The target is a polymerase nucleotidyl transferase domain-containing protein from Pseudomonadota. Its site is mainly one face of a helix, with a hydrophobic middle and charged residues toward either end.

Target sequence: MYKGWPMIDLREKDRKAICALAASIFPKGAEIWAYGSRVKGTNHDTSDLDLVVRFPEQQSRAEGFSQLADFIEALRDSNIPIIVQVMAWHGIPEHFKTNIQSCYQVLWPVGSDDHG

Starting nanobody (VHH): EVQLVESGGGVVQPGGSLRLSCAASGFTFSKHGMHWVRQAPGKGPEWVSSISKKGDIMLYADSVKGRFTISRDNSKNTLYLQMNSLRPEDTALYYCARTVRRPPSEDLDTSGYDYSSQGTLVTVSS

Computed backbone of the complex, before any changes:
Amino acid sequence: MYKGWPMIDLREKDRKAICALAASIFPKGAEIWAYGSRVKGTNHDTSDLDLVVRFPEQQSRAEGFSQLADFIEALRDSNIPIIVQVMAWHGIPEHFKTNIQSCYQVLWPVGSDDHG
Amino acid sequence: EVQLVESGGGVVQPGGSLRLSCAASGFTFSKHGMHWVRQAPGKGPEWVSSISKKGDIMLYADSVKGRFTISRDNSKNTLYLQMNSLRPEDTALYYCARTVRRPPSEDLDTSGYDYSSQGTLVTVSS
Repeated sequence: MYKGWPMIDLREKDRKAICALAASIFPKGAEIWAYGSRVKGTNHDTSDLDLVVRFPEQQSRAEGFSQLADFIEALRDSNIPIIVQVMAWHGIPEHFKTNIQSCYQVLWPVGSDDHG
Repeated sequence: EVQLVESGGGVVQPGGSLRLSCAASGFTFSKHGMHWVRQAPGKGPEWVSSISKKGDIMLYADSVKGRFTISRDNSKNTLYLQMNSLRPEDTALYYCARTVRRPPSEDLDTSGYDYSSQGTLVTVSS
């Protein structure tokens, strides 16, 4: 039951801050997936948080870029004490996509994988 | 009224360089991501490069990576495109665009860009 379970080692305060920024920036239908050590349980307190943004298929490249850039800049301006690494799904190599798909959790939106 | 005025185009030989400028007025320039888009004769618009509102995140189309550099000066409300090692395939009308946020398109075929009506012509020919 991994998708319905909060399996990301992340302070609740930081999770809420990230989700609030995402809600203010990304369109309906976008998702943020967490992967890497904080999902696998191999992290330390100072480990990076690894995120990828999946945009809805109708999202233009221009809008997607601007939203991703705004999100990265907002994270840098926040008081989140760890490095948050963010990539766009469409911009990563296929083998990276396969690795992420083998072990990830949906960080945002909350409950999107509970309802259709 | 929103205005984006491009300049710096011209005719140049292959391997040459040009620097395009885009003067912005009528909106808060520093609050918008900016883009260069080009349109070759008989073709649709092609995205070239994008820069974040603070100027610290930049992306390029594969066809221009390593040859073009996007930059901005928010104190002068100006966007730039430095184009080096120009090729005949770079011949196009170049215009700058700002990112706009719009509701999901219900009635409009508008998406992400707010284009200038003018542009600046770059012709690369031997």

Numbering runs sequentially along each chain, with no antibody scheme. The target helix extends from R61 to D77, and its F65, A69 and I72 form the hydrophobic patch, covered by binder S50, I57 and L59. Charged and polar CDR2 residues face target D70, E73, R76 and D77, while CDR3 reaches A62, E63 and S66. All structures and outcomes here are computed, and none is measured.

## Variant 1: K54->Y

When K54->Y is modeled, the complex is destabilized relative to the starting design, our first baseline. In CDR2, K54 lies against target E73 and forms a salt bridge with D77. The tyrosine variant has no reliable pose, but removing a positive charge beside two acids is a plausible cost.

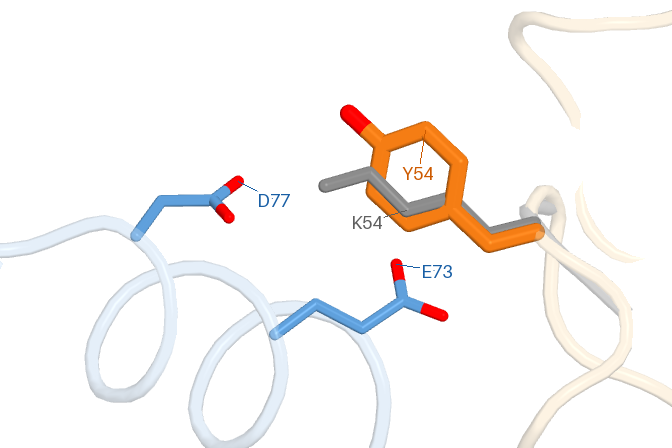
K54->Y laid onto the earlier pose, with the old side chain in gray, the new one in orange, and target E73 and D77 in blue. Throughout, dashed lines are the polar contacts of just the one model drawn; the text goes by what most predictions agree on, which may be fewer bonds.

## Variant 2: I57->L

In the I57->L variant, predicted recognition of the target is poorer. Binder I57 sits on target F65, A69 and I72, whereas the leucine variant cannot be placed with confidence. The two side chains are similarly hydrophobic, so the position of the branch probably matters. Isoleucine stays.

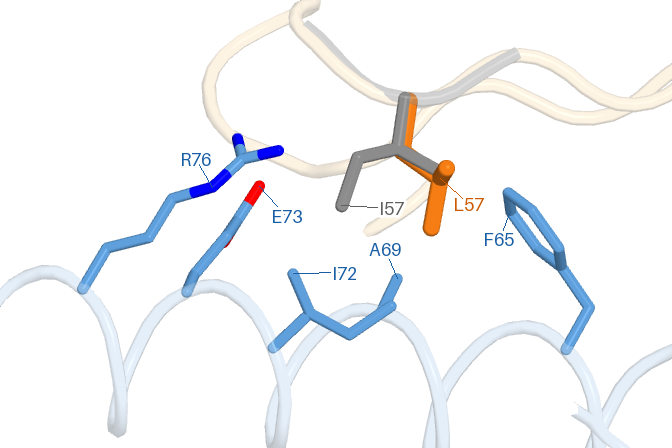
I57->L laid onto the earlier pose, beside target F65, A69 and I72.

## Variant 3: S52->R

The sequence containing S52->R is predicted to bind far more loosely. This CDR2 serine hydrogen-bonds to target E73. Arginine could in principle pair with that acid, but no convincing pose emerges, which suggests too little room for a long side chain. The baseline is unchanged.

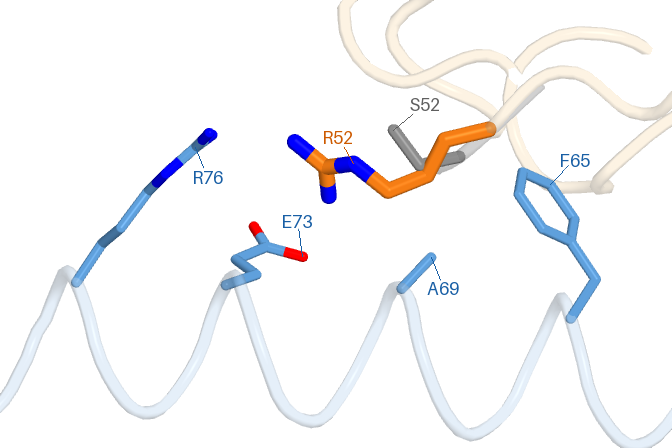
S52->R with target F65, A69, E73 and R76.

## Variant 4: L59->D

Carrying L59->D, the modeled complex appears far more stable than the baseline. On the strand leaving CDR2, leucine touches only target F65. Aspartate keeps that contact and adds a salt bridge to target R61. In CDR3, V100 now packs against target E63 and R102 pairs with its charge. The gain may reflect both a better charge match and a better seated loop, and this variant becomes the baseline.

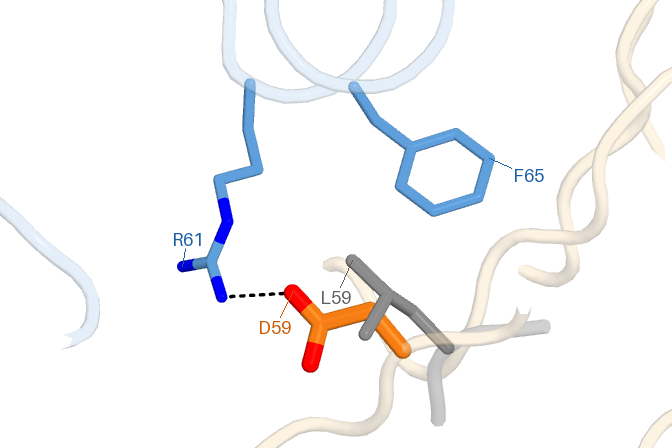
L59->D with target R61 and F65.

## Variant 5: Y113->R

With Y113->R, predicted binding moves in neither direction. The CDR3 tyrosine rests on target A62, while arginine finds no lasting partner. Elsewhere, binder K53 gains a salt bridge to target E73, and binder L108 leaves target P56. Either these changes offset each other or the ring contributes little. The baseline keeps Y113.

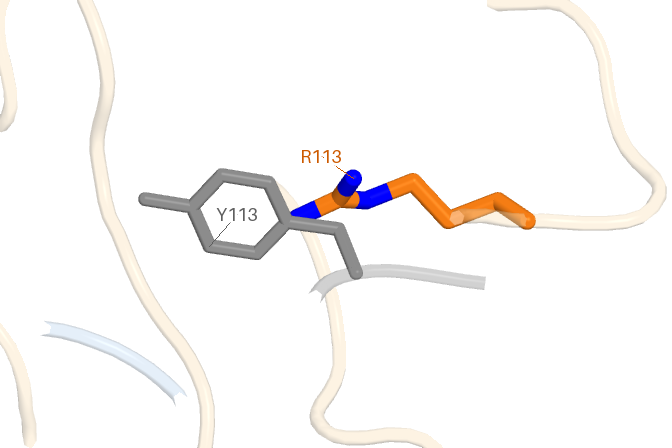
Y113->R with the old binder laid onto the new pose and no target residue near enough to draw.

## Variant 6: M58->T

For M58->T, computed binding is steady. Although its neighbors in the binder both contact target F65, residue 58 only grazes that ring as either methionine or threonine. A new contact between binder P104 and target S24 brings no evident benefit, and the mutation is not kept.

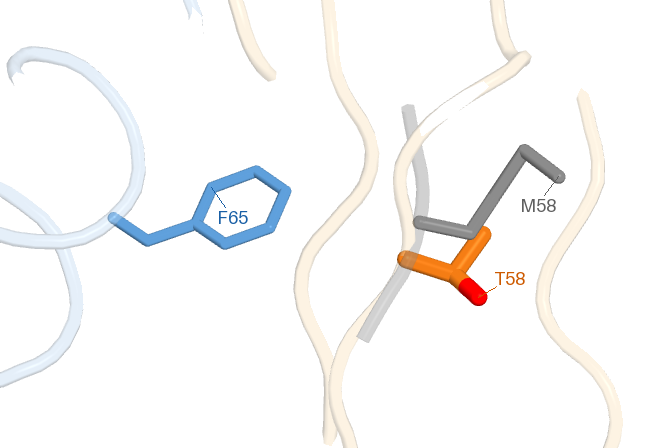
M58->T with target F65.

## Variant 7: S50->M

Modeling S50->M strongly destabilizes the complex. S50 lies at the base of CDR2, directly against target F65, and the methionine variant yields no trustworthy pose. A hydrophobic side chain might seem to suit an aromatic neighbor, but the space is probably too tight for one this long. Serine stays.

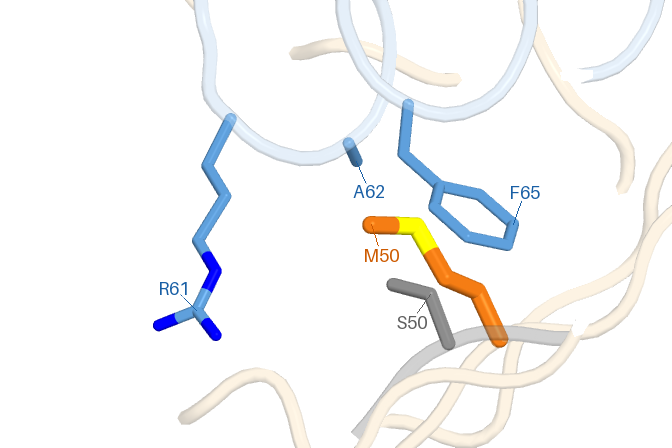
S50->M with target R61, A62 and F65.

## Variant 8: S111->L

In the S111->L variant, predicted recognition is intact. A backbone hydrogen bond between this CDR3 residue and target S60 gives way to glancing contact with S60 and A62. The bridge from binder D59 to target R61 also disappears, so that pair alone may not explain the value of D59. The baseline retains S111.

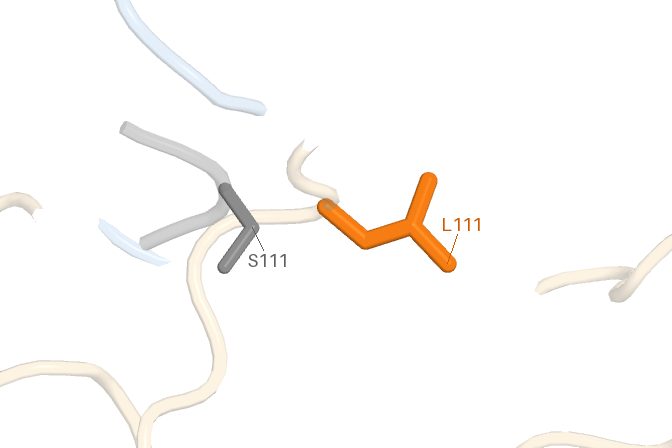
S111->L, with no target residue close enough to show.

## Variant 9: K53->F and Y113->E

The sequence containing K53->F and Y113->E is expected to bind more loosely. Binder residue 53 trades a salt bridge with target D70 for packing on E73. E113 still touches target A62 and adds hydrogen bonds to S60 and the E63 backbone. Binder W47 and R101 pick up target A62 and D70, respectively, while V100 loses target E63.

The lost lysine charge or the new acid near E63 could outweigh these added contacts. The two effects cannot be separated, and neither mutation is kept.

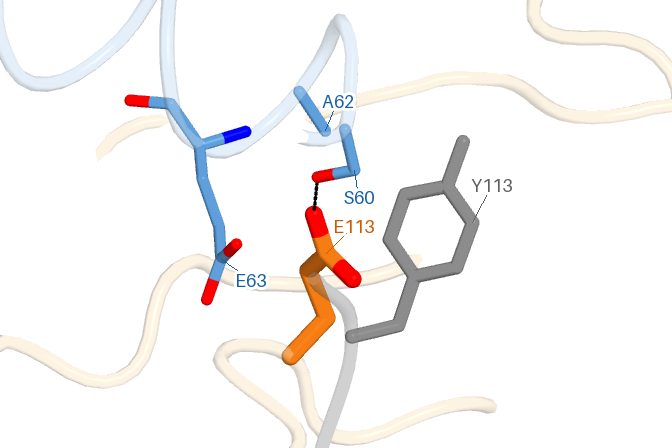
Y113->E with target S60, A62 and E63.

## Variant 10: I57->F and T99->Y

Carrying I57->F and T99->Y, the computed complex appears far less stable than the baseline. F57 still covers the hydrophobic patch. At the start of CDR3, Y99 still packs against target E63 and S66 but lacks threonine's hydrogen bond to S66.

Binder H35, W47 and K53 gain contacts, while K54 and V100 lose their packing on target E73 and E63, respectively. This looks like an interface shifting around added bulk, though either ring could be responsible. Both are dropped.

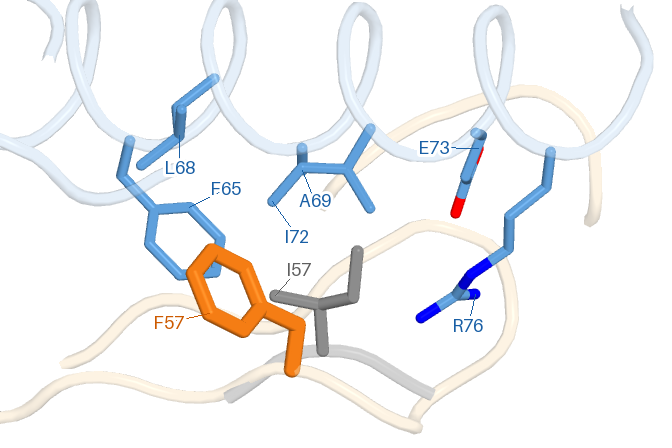
I57->F with target F65, L68, A69 and I72.

## Variant 11: G112->D

G112->D sends predicted binding downward. The CDR3 glycine skims target S60, A62 and E63, and aspartate puts a negative charge beside E63. Repulsion may displace the loop, since binder V100 loses target E63 and binder L108 loses target P27 and P56. Glycine stays.

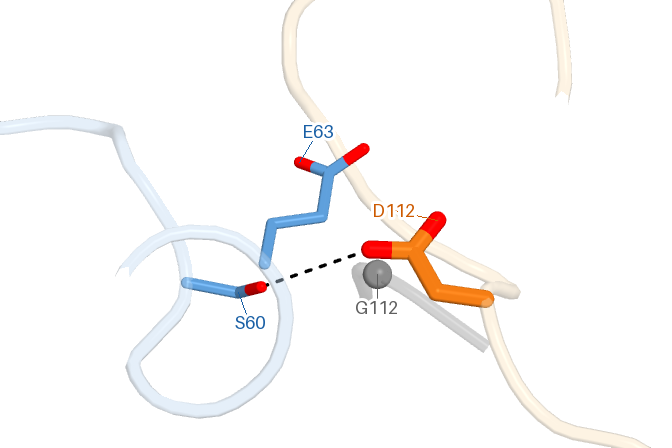
G112->D with target S60 and E63.

## Variant 12: D59->H

For D59->H, predicted binding is much lower. Histidine keeps the contact with target F65 but loses the bridge to R61. Binder V100 and R102 both release target E63, and L108 leaves target P27. This largely undoes what came with aspartate, supporting the idea that a small acid here helps seat the binder. D59 is retained.

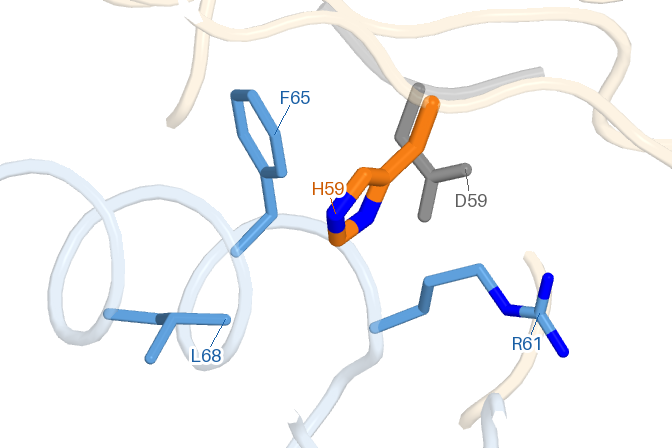
D59->H with target R61, F65 and L68.

## Variant 13: I57->V and T99->F

When I57->V and T99->F are modeled together, the complex is greatly destabilized. In the baseline, I57 covers the hydrophobic patch and T99 hydrogen-bonds to target S66; the variant gives no dependable pose to compare. Phenylalanine cannot make that bond, and both pairs with an aromatic at 99 have fared badly, but neither isolates the position. The baseline stands.

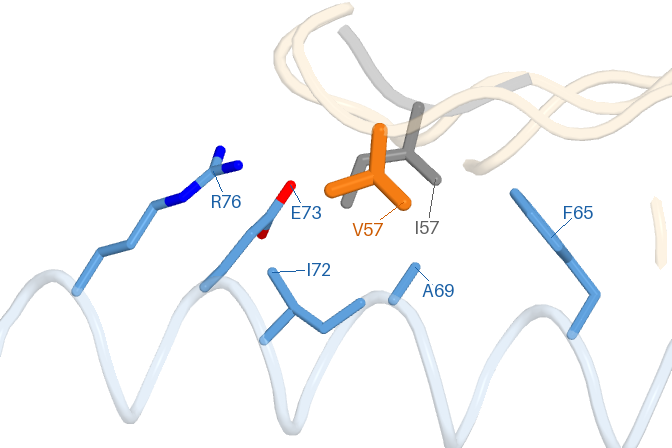
I57->V with target F65, A69 and I72.

## Variant 14: H35->F

In the H35->F variant, computed recognition is essentially unchanged. At the end of CDR1, either ring rests on target A62. Binder W47 gains contact with that alanine as Y113 loses it, and binder P104 reaches target S24. Histidine's polarity seems dispensable, but the mutation offers no advantage and is not adopted.

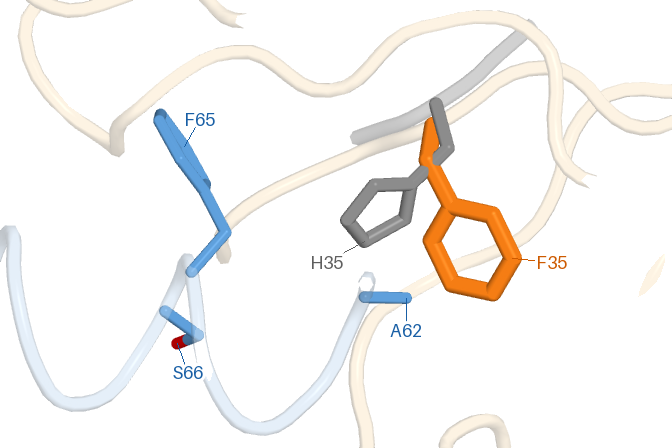
H35->F with target A62, F65 and S66.

## Variant 15: L108->Q

The sequence containing L108->Q is predicted to bind more tightly. This CDR3 leucine lies against target P27, P56, Q58 and Q59, off the main helix, whereas glutamine merely brushes E63. In CDR2, S52 regains its hydrogen bond to target E73 and K54 its bridge to D77, although binder D59 loses its bridge to R61.

Releasing the peripheral patch may let the binder settle better along the helix, since glutamine's own contacts do not explain the gain. This is the new baseline.

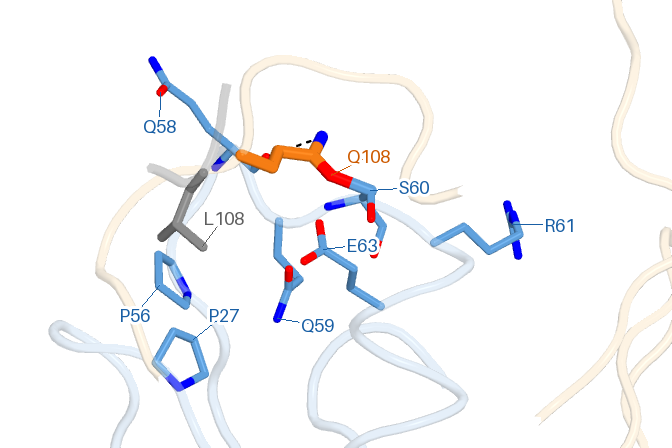
L108->Q with target P27, P56, Q58, Q59 and E63.

## Variant 16: S50->R

Carrying S50->R, the modeled complex appears far less stable than the baseline. Arginine contacts target R61 as well as F65, but binder W47 loses R61 and binder V100 loses target E63. A positive charge near R61 may hurt, yet crowding is the explanation that also fits methionine. S50 is kept.

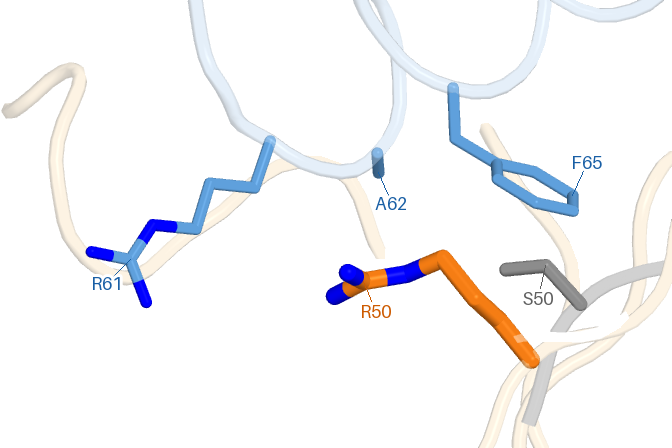
S50->R with target R61, A62 and F65.

## Variant 17: D56->S and I57->V

With D56->S and I57->V, predicted binding moves upward. In CDR2, D56 forms a salt bridge with target R76 but sits close to the like charge of E73. Serine hydrogen-bonds to both, and adds packing and a backbone hydrogen bond with E73. V57 keeps isoleucine's contacts with target F65, A69 and I72, while binder R102 loses its bridge to target E63.

Relief of repulsion is an attractive explanation, although neither mutation is tested alone. Valine's acceptability here also points toward T99->F as the trouble in variant 13. Both mutations are carried forward.

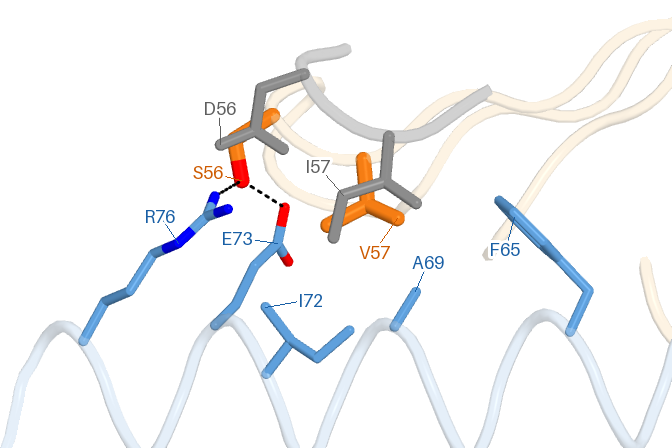
D56->S and I57->V with target F65, A69, I72, E73 and R76.

## What the target wants

The best design combines D56->S, I57->V, L59->D and L108->Q. It has a confidently modeled interface and is predicted to bind far better than the start.

Final sequence: EVQLVESGGGVVQPGGSLRLSCAASGFTFSKHGMHWVRQAPGKGPEWVSSISKKGSVMDYADSVKGRFTISRDNSKNTLYLQMNSLRPEDTALYYCARTVRRPPSEDQDTSGYDYSSQGTLVTVSS

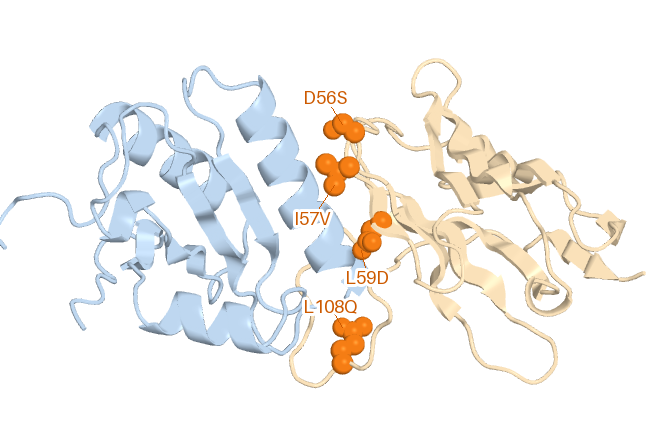
The whole final complex, with the target in pale blue, the binder in pale orange and the side chains that differ from the start as orange spheres.

The predictions favor compact side chains around target F65. Binder position 50 does best as serine, and 57 suits a beta-branched hydrophobe, isoleucine or valine. At 59, aspartate is strongly preferred to leucine or histidine, even though its salt bridge to target R61 is absent from the final model.

Toward the end of the helix, the favored binder offers serine hydroxyls at 52 and 56 to target E73, with S56 also reaching R76, and a lysine at 54 for target D77. In CDR3, it keeps T99 hydrogen-bonded to target S66 and V100 against E63, and it does better with glutamine than leucine at 108. Binder positions 35, 58, 111 and 113 tolerate the single substitutions tried.

The predictions argue against long side chains at binder positions 50 and 52, an aromatic in place of K54, an acid at 112 beside target E63 and, less certainly, aromatics at 99. Across these variants, fitting the shape and charge of the helix appears to matter more than adding contacts.